The target was a DUF4156 domain-containing protein from Pseudomonadota.

Target sequence: MKRYLLVLSLSLPGICLASPSCASWPTNMALVHLKNAGITDPTKIDESKTKAVRLASEKVGKDLYRQIYDITFIEKNGPRIEVITSSEASAQECSMSGVDVFVVSRRLGGP

Starting antibody Fv, with heavy and light chains each numbered sequentially: VH: QVQLVQSGAEVKKPGASVKVSCKASGYTFLKNDIHWVRQAPGQGLEWMGYILPLYDFPKYNEKFRGKATMTSDTSASTAYMELSSLRSDDTAVYYCARLSFTNDGLAYWGQGTTVTVSS VL: DIVMTQSPSTLSASVGDRVTITCKASQDVDDKLAWYQQKPGKAPKLLISDADTLESGVPSRFSGSGSGTEFTLTISSLQPDDFATYFCQQYQYLPWTFGQGTKLEIK

All structures and binding effects described here were computed, and would need experiments to confirm them.

Round 1 made the substitution light Q92D in CDR-L3, and predicted affinity was much lower. The glutamine had only grazed target T50, so lost contact hardly explained the drop. The new negative charge may have been unwelcome, but the variant could not be placed reliably on the target. The starting antibody remained the working design.

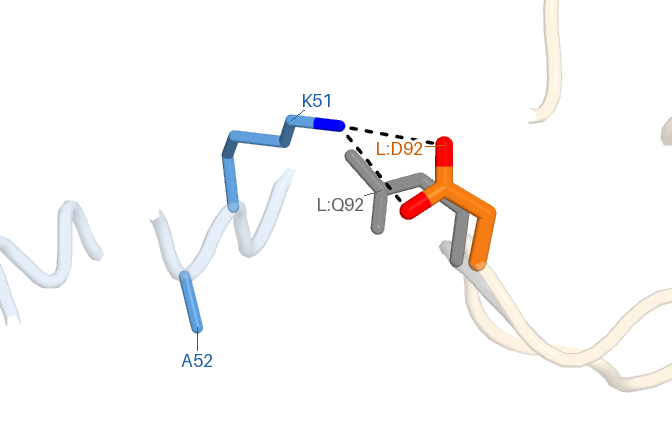
Light Q92D is shown near target K51 and A52, with the old side chain gray, the new one orange and target residues blue. Here and below, any dashes link polar atoms that lie close in one sampled model; the text follows the consensus of the predictions, so the two can differ.

Round 2 combined heavy N103T in CDR-H3 with light Y93D in CDR-L3, and the modelled interface deteriorated sharply. Heavy N103 had formed a main-chain hydrogen bond with target S21, while light Y93 lay against target T50. No dependable binding mode emerged. Trading a broad ring for a short acid plausibly cost packing, though either substitution could have been responsible.

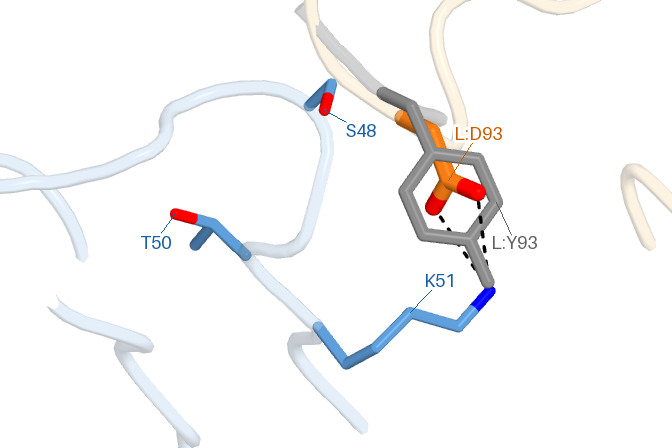
Light Y93D is shown with target S48, T50 and K51.

With heavy F101H and light K32T in round 3, predicted affinity was far lower. In CDR-H3, heavy F101 had rested on target Q92 and E93 and bonded backbone to backbone with target C94. In CDR-L1, light K32 had hydrogen-bonded to target S21. Threonine may have been too short to reach that serine, but the complex was too uncertain to tell.

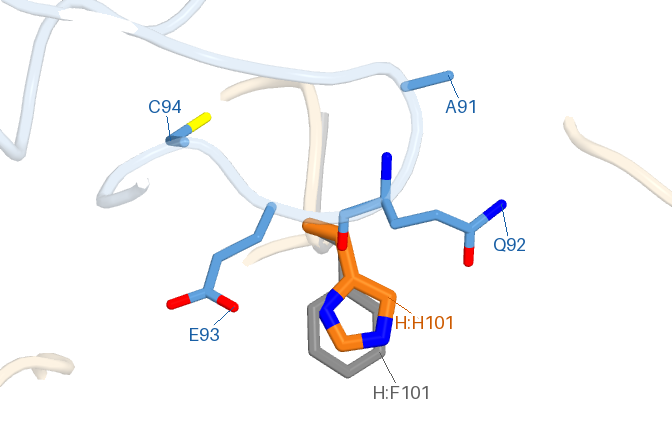
Heavy F101H appears beside target A91, Q92, E93 and C94.

Heavy L99F and heavy F101M, both in CDR-H3, made up round 4, in which the modelled interface deteriorated severely. Heavy L99 had just brushed target S24, and a bulkier ring might have crowded that spot. Without a trustworthy pose, it was unclear whether methionine could take over the packing against target Q92 and E93.

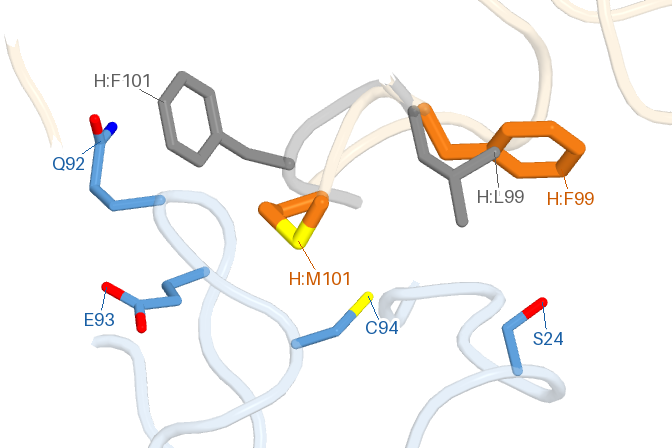
Heavy F101M and L99F are laid onto the earlier pose, with target S24, Q92, E93 and C94.

Round 5 tried heavy L54V in CDR-H2 and left predicted affinity about the same. Leucine had packed against target M29, whereas the shorter valine made no consistent contact, suggesting that this hydrophobic contact contributed little. The substitution was not kept.

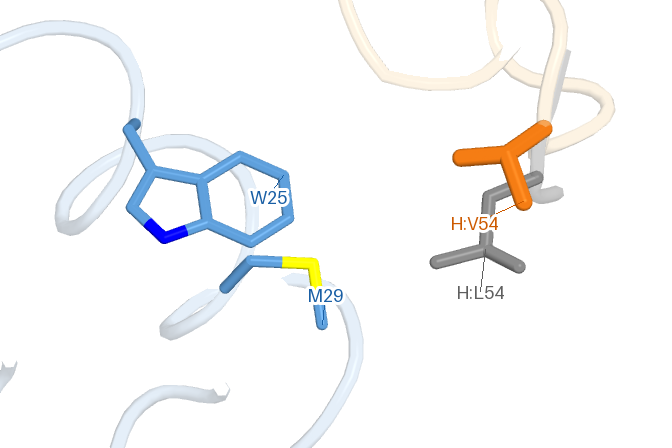
Heavy L54V is shown with target W25 and M29.

In round 6, heavy F57A and light Y93F together gave much lower predicted affinity. Alanine removed the CDR-H2 ring that had leaned on target P42, and phenylalanine removed the hydroxyl from the ring beside target T50. Either a gap at the proline or the missing polar group could have mattered, and the model settled on no clear arrangement.

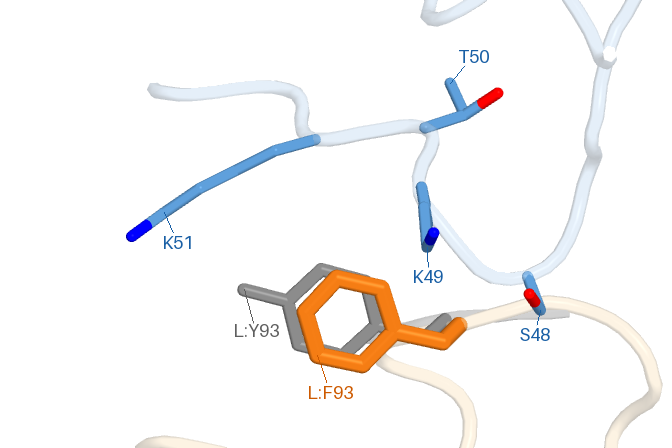
Light Y93F appears with target S48, K49, T50 and K51.

Round 7 introduced heavy D33L in CDR-H1, and the modelled interface deteriorated greatly. Aspartate had hydrogen-bonded to target N28, which a leucine side chain cannot do, and the variant had no reliable pose. Because the substitution stood alone, it suggested a need for a compact polar partner opposite the target's amide.

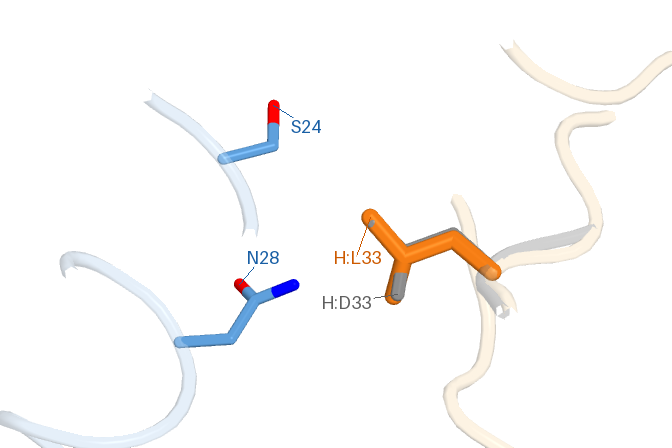
Heavy D33L is overlaid on the earlier pose beside target S24 and N28.

For heavy Y55Q with heavy D104Y, in round 8, predicted affinity was far lower. Heavy Y55 in CDR-H2 had covered the hydrophobic target residues M29 and V32, and heavy D104 in CDR-H3 had hydrogen-bonded to both the backbone and side chain of target S24. The pair probably mismatched both sites, putting an amide on a greasy patch and a large ring in a polar niche, although the new contacts could not be established.

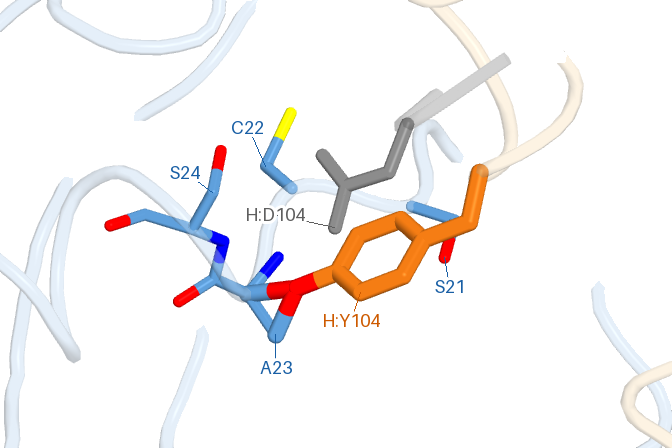
Heavy D104Y is shown with target S21, C22, A23 and S24.

Round 9 paired heavy P58T in CDR-H2 with heavy F101K in CDR-H3, and the modelled interface improved greatly. Neither proline nor threonine at heavy 58 contacted the target consistently. The lysine still packed against target Q92, but lacked the earlier packing on target E93 and the backbone bond to target C94. Elsewhere, heavy K31 gained a backbone hydrogen bond to target S95, heavy L52 met target W25 and heavy F57 met target N28, while heavy D104 lost its bond to the side chain of target S24.

Removing the proline may have let CDR-H2 settle closer, and a positive charge may have suited the region around target E93, but neither substitution was tested alone. Both entered the working design.

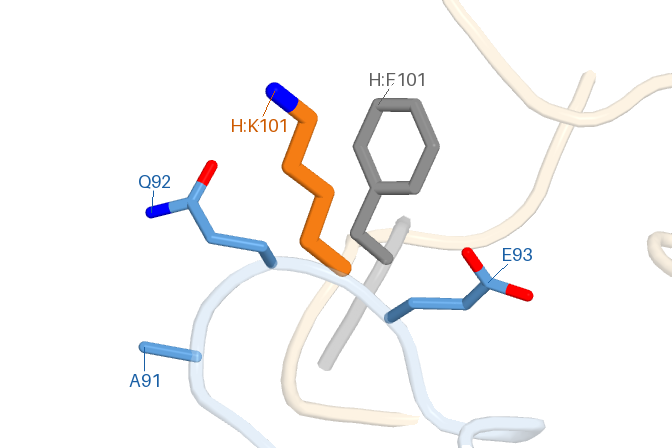
Heavy F101K appears beside target A91, Q92 and E93.

Round 10 added heavy D33Y and heavy F57L, and predicted affinity came out much lower. Heavy D33 had bonded to target N28, and heavy F57 had by now spread across target N28, L31, V32 and P42. The variant could not be positioned with confidence. Losing the aspartate was a plausible cause in view of round 7, though this pair alone could not establish that.

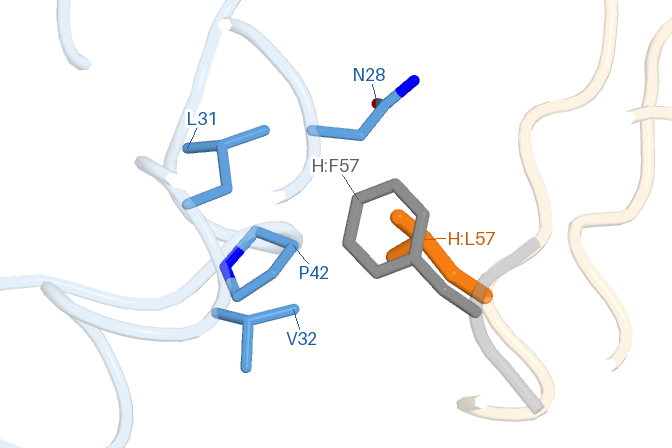
Heavy F57L is shown among target N28, L31, V32 and P42.

Under heavy T28H and heavy K59N, in round 11, the modelled interface deteriorated. Threonine's hydrogen bond to target E93 gave way to a glancing histidine contact. In CDR-H2, asparagine still packed against target E47 but replaced lysine's salt bridge with a hydrogen bond. Heavy D104 regained its bond to target S24, which apparently did not offset the poorer pairing with the two acidic residues.

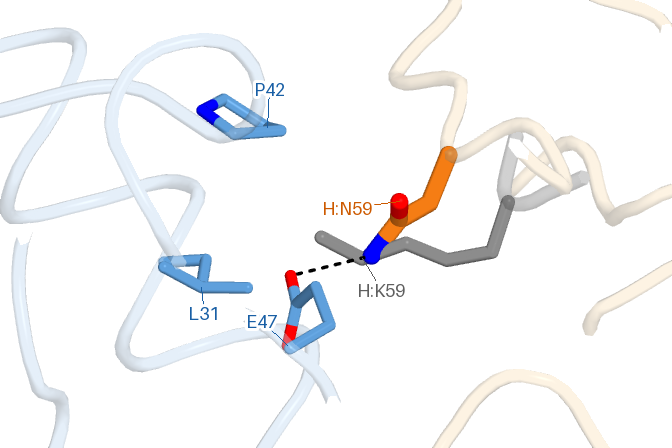
Heavy K59N appears with target L31, P42 and E47.

Round 12 tested heavy K31R in CDR-H1, with essentially no change in predicted affinity. Arginine preserved the contacts with target W25 and S95, and added a salt bridge to target E93 and a hydrogen bond to the backbone of target S95. The cost of ordering and desolvating a long side chain may have cancelled these gains. Lysine stayed.

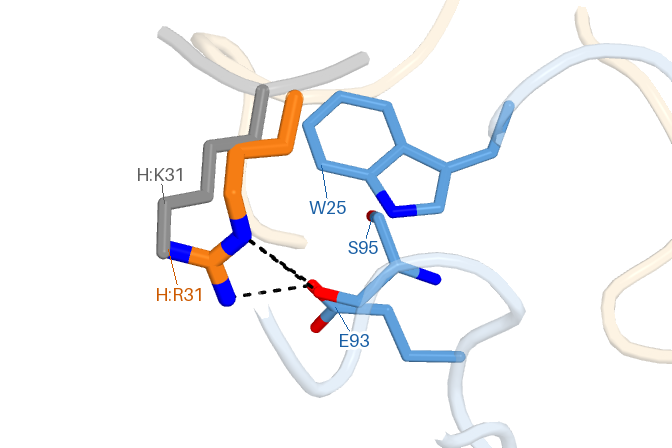
Heavy K31R is shown with target W25, E93 and S95.

Heavy F57L was made alone in round 13, and predicted affinity was higher. Leucine kept the packing against target N28 and P42 while giving up target L31 and V32. The contacts did not explain the gain, though a smaller hydrophobic side chain may have fitted with less strain. The result also pointed to heavy D33Y as the likely liability in round 10. Heavy F57L joined the working design.

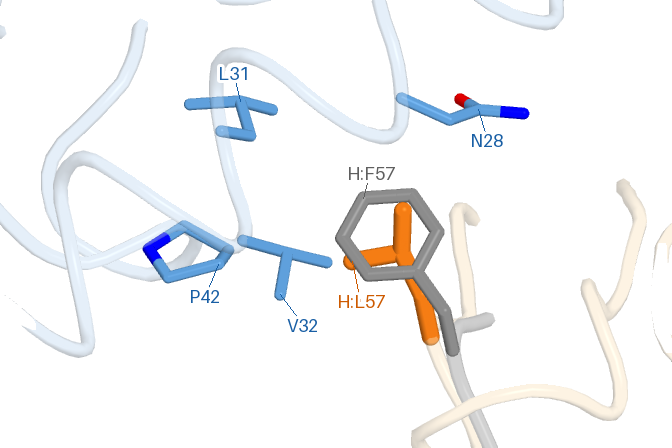
Heavy F57L appears beside target N28, L31, V32 and P42.

Round 14 repeated heavy K31R on this new background, and the modelled interface held level. Arginine retained lysine's contacts with target W25 and S95, this time adding a hydrogen bond to the backbone of target S97. Its changing partners suggested that the extra bonds were loosely held, and it was not carried forward.

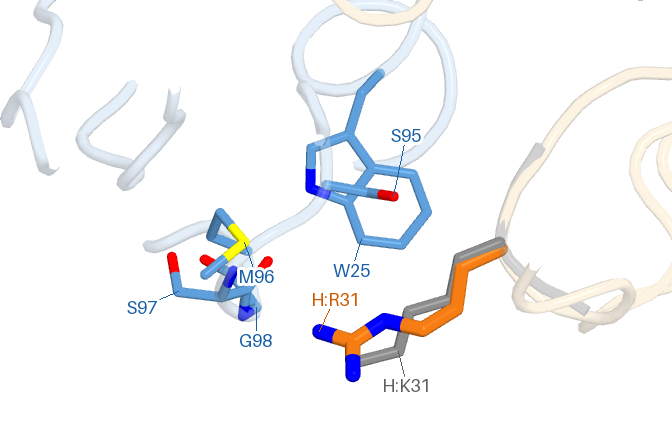
Heavy K31R is shown with target W25, S95 and S97.

Round 15 brought together heavy L52D and light D50E, for a far lower predicted affinity. Heavy L52 in CDR-H2 had nestled against target W25 and N28, and light D50 in CDR-L2 had hydrogen-bonded to target S21. No convincing complex was obtained. Burying a charge against tryptophan was probably costly, and the longer glutamate may also have misaligned the bond to the serine.

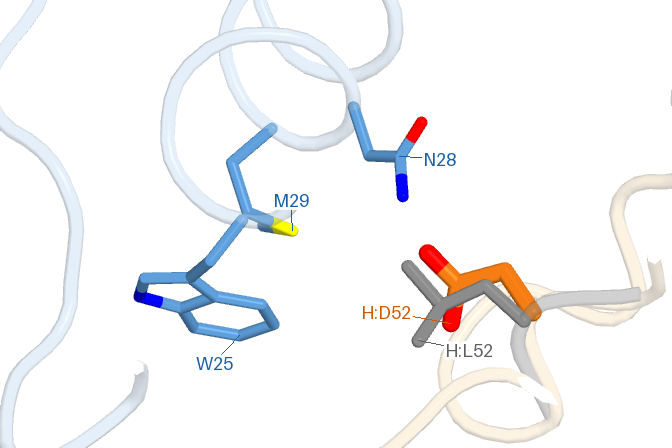
Heavy L52D is laid onto the earlier pose with target W25, N28 and M29.

When round 16 combined heavy D104Y with light D31E, the modelled interface deteriorated sharply. Heavy D104 had touched target C22 and hydrogen-bonded to the backbone of target A23 and S24, whereas light D31 in CDR-L1 had no regular partner. As in round 8, the pose became uncertain. Tyrosine's inability to mimic a compact carboxylate was the likelier cause, although it was never tested alone.

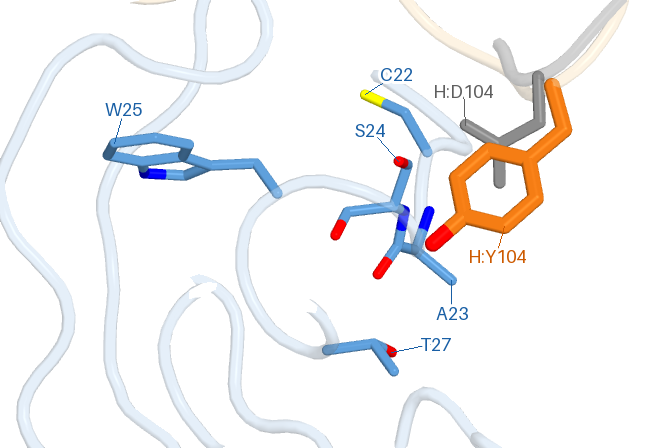
Heavy D104Y is overlaid on the earlier pose near target C22, A23 and S24.

In round 17, heavy T102L with light T53E left predicted affinity much lower. The CDR-H3 leucine kept the main-chain bond to target S21 and the packing on target A91, but lost target P20. The CDR-L2 glutamate skimmed target A18, where threonine had made no lasting contact, and light K32 lost its hydrogen bond to target S21. A disturbed fit around target P20 and S21 may have caused the drop, with either substitution contributing. Neither was kept.

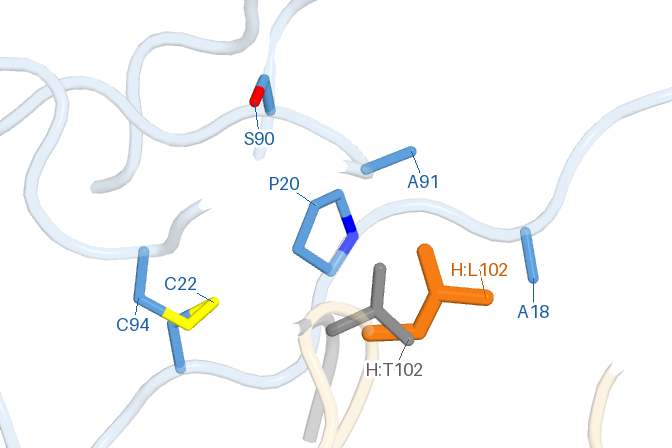
Heavy T102L appears with target A18, P20, C22 and A91.

The best design overall came from round 13 and carried heavy F57L, P58T and F101K. Its interface was modelled with confidence, and its predicted affinity was far higher than that of the starting antibody.

Final sequence: VH: QVQLVQSGAEVKKPGASVKVSCKASGYTFLKNDIHWVRQAPGQGLEWMGYILPLYDLTKYNEKFRGKATMTSDTSASTAYMELSSLRSDDTAVYYCARLSKTNDGLAYWGQGTTVTVSS VL: DIVMTQSPSTLSASVGDRVTITCKASQDVDDKLAWYQQKPGKAPKLLISDADTLESGVPSRFSGSGSGTEFTLTISSLQPDDFATYFCQQYQYLPWTFGQGTKLEIK

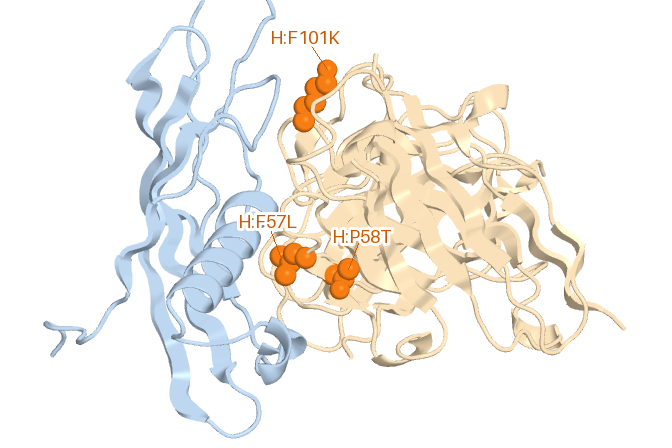
The whole final complex is shown with the target pale blue, the binder pale orange and the side chains that differ from the start as orange spheres.

Taken together, the predictions favored a binder that met the target helix around N28 with hydrogen bonds surrounded by hydrophobic packing. Heavy D33 bonded to target S24 and N28, with heavy Y50 also engaging that asparagine, and a short acid at heavy 33 fared far better than leucine. Heavy L52, L54, Y55 and L57 between them covered target W25, M29, V32 and P42. Leucine was preferred to phenylalanine at heavy 57, while heavy 54 tolerated valine.

Around target P20 to S24, the models favored keeping the existing polar residues: heavy T102 and D104 for bonds to the target backbone, and light K32 and D50 for target S21. Lysines appeared to suit the acidic flanks, with heavy K59 bridging to target E47 and heavy K101 lying on target Q92, its backbone bonded to target C94 in the final model. The support for heavy K101 applied only in combination with heavy T58.

The predictions argued against aspartate at light 92 and, on the weaker evidence of paired substitutions, against acids at heavy 52 or light 93 and bulkier side chains at heavy 33, 99, 102 or 104. Extra bonds from arginine at heavy 31 brought no predicted benefit, so fit appeared to matter more than added contacts.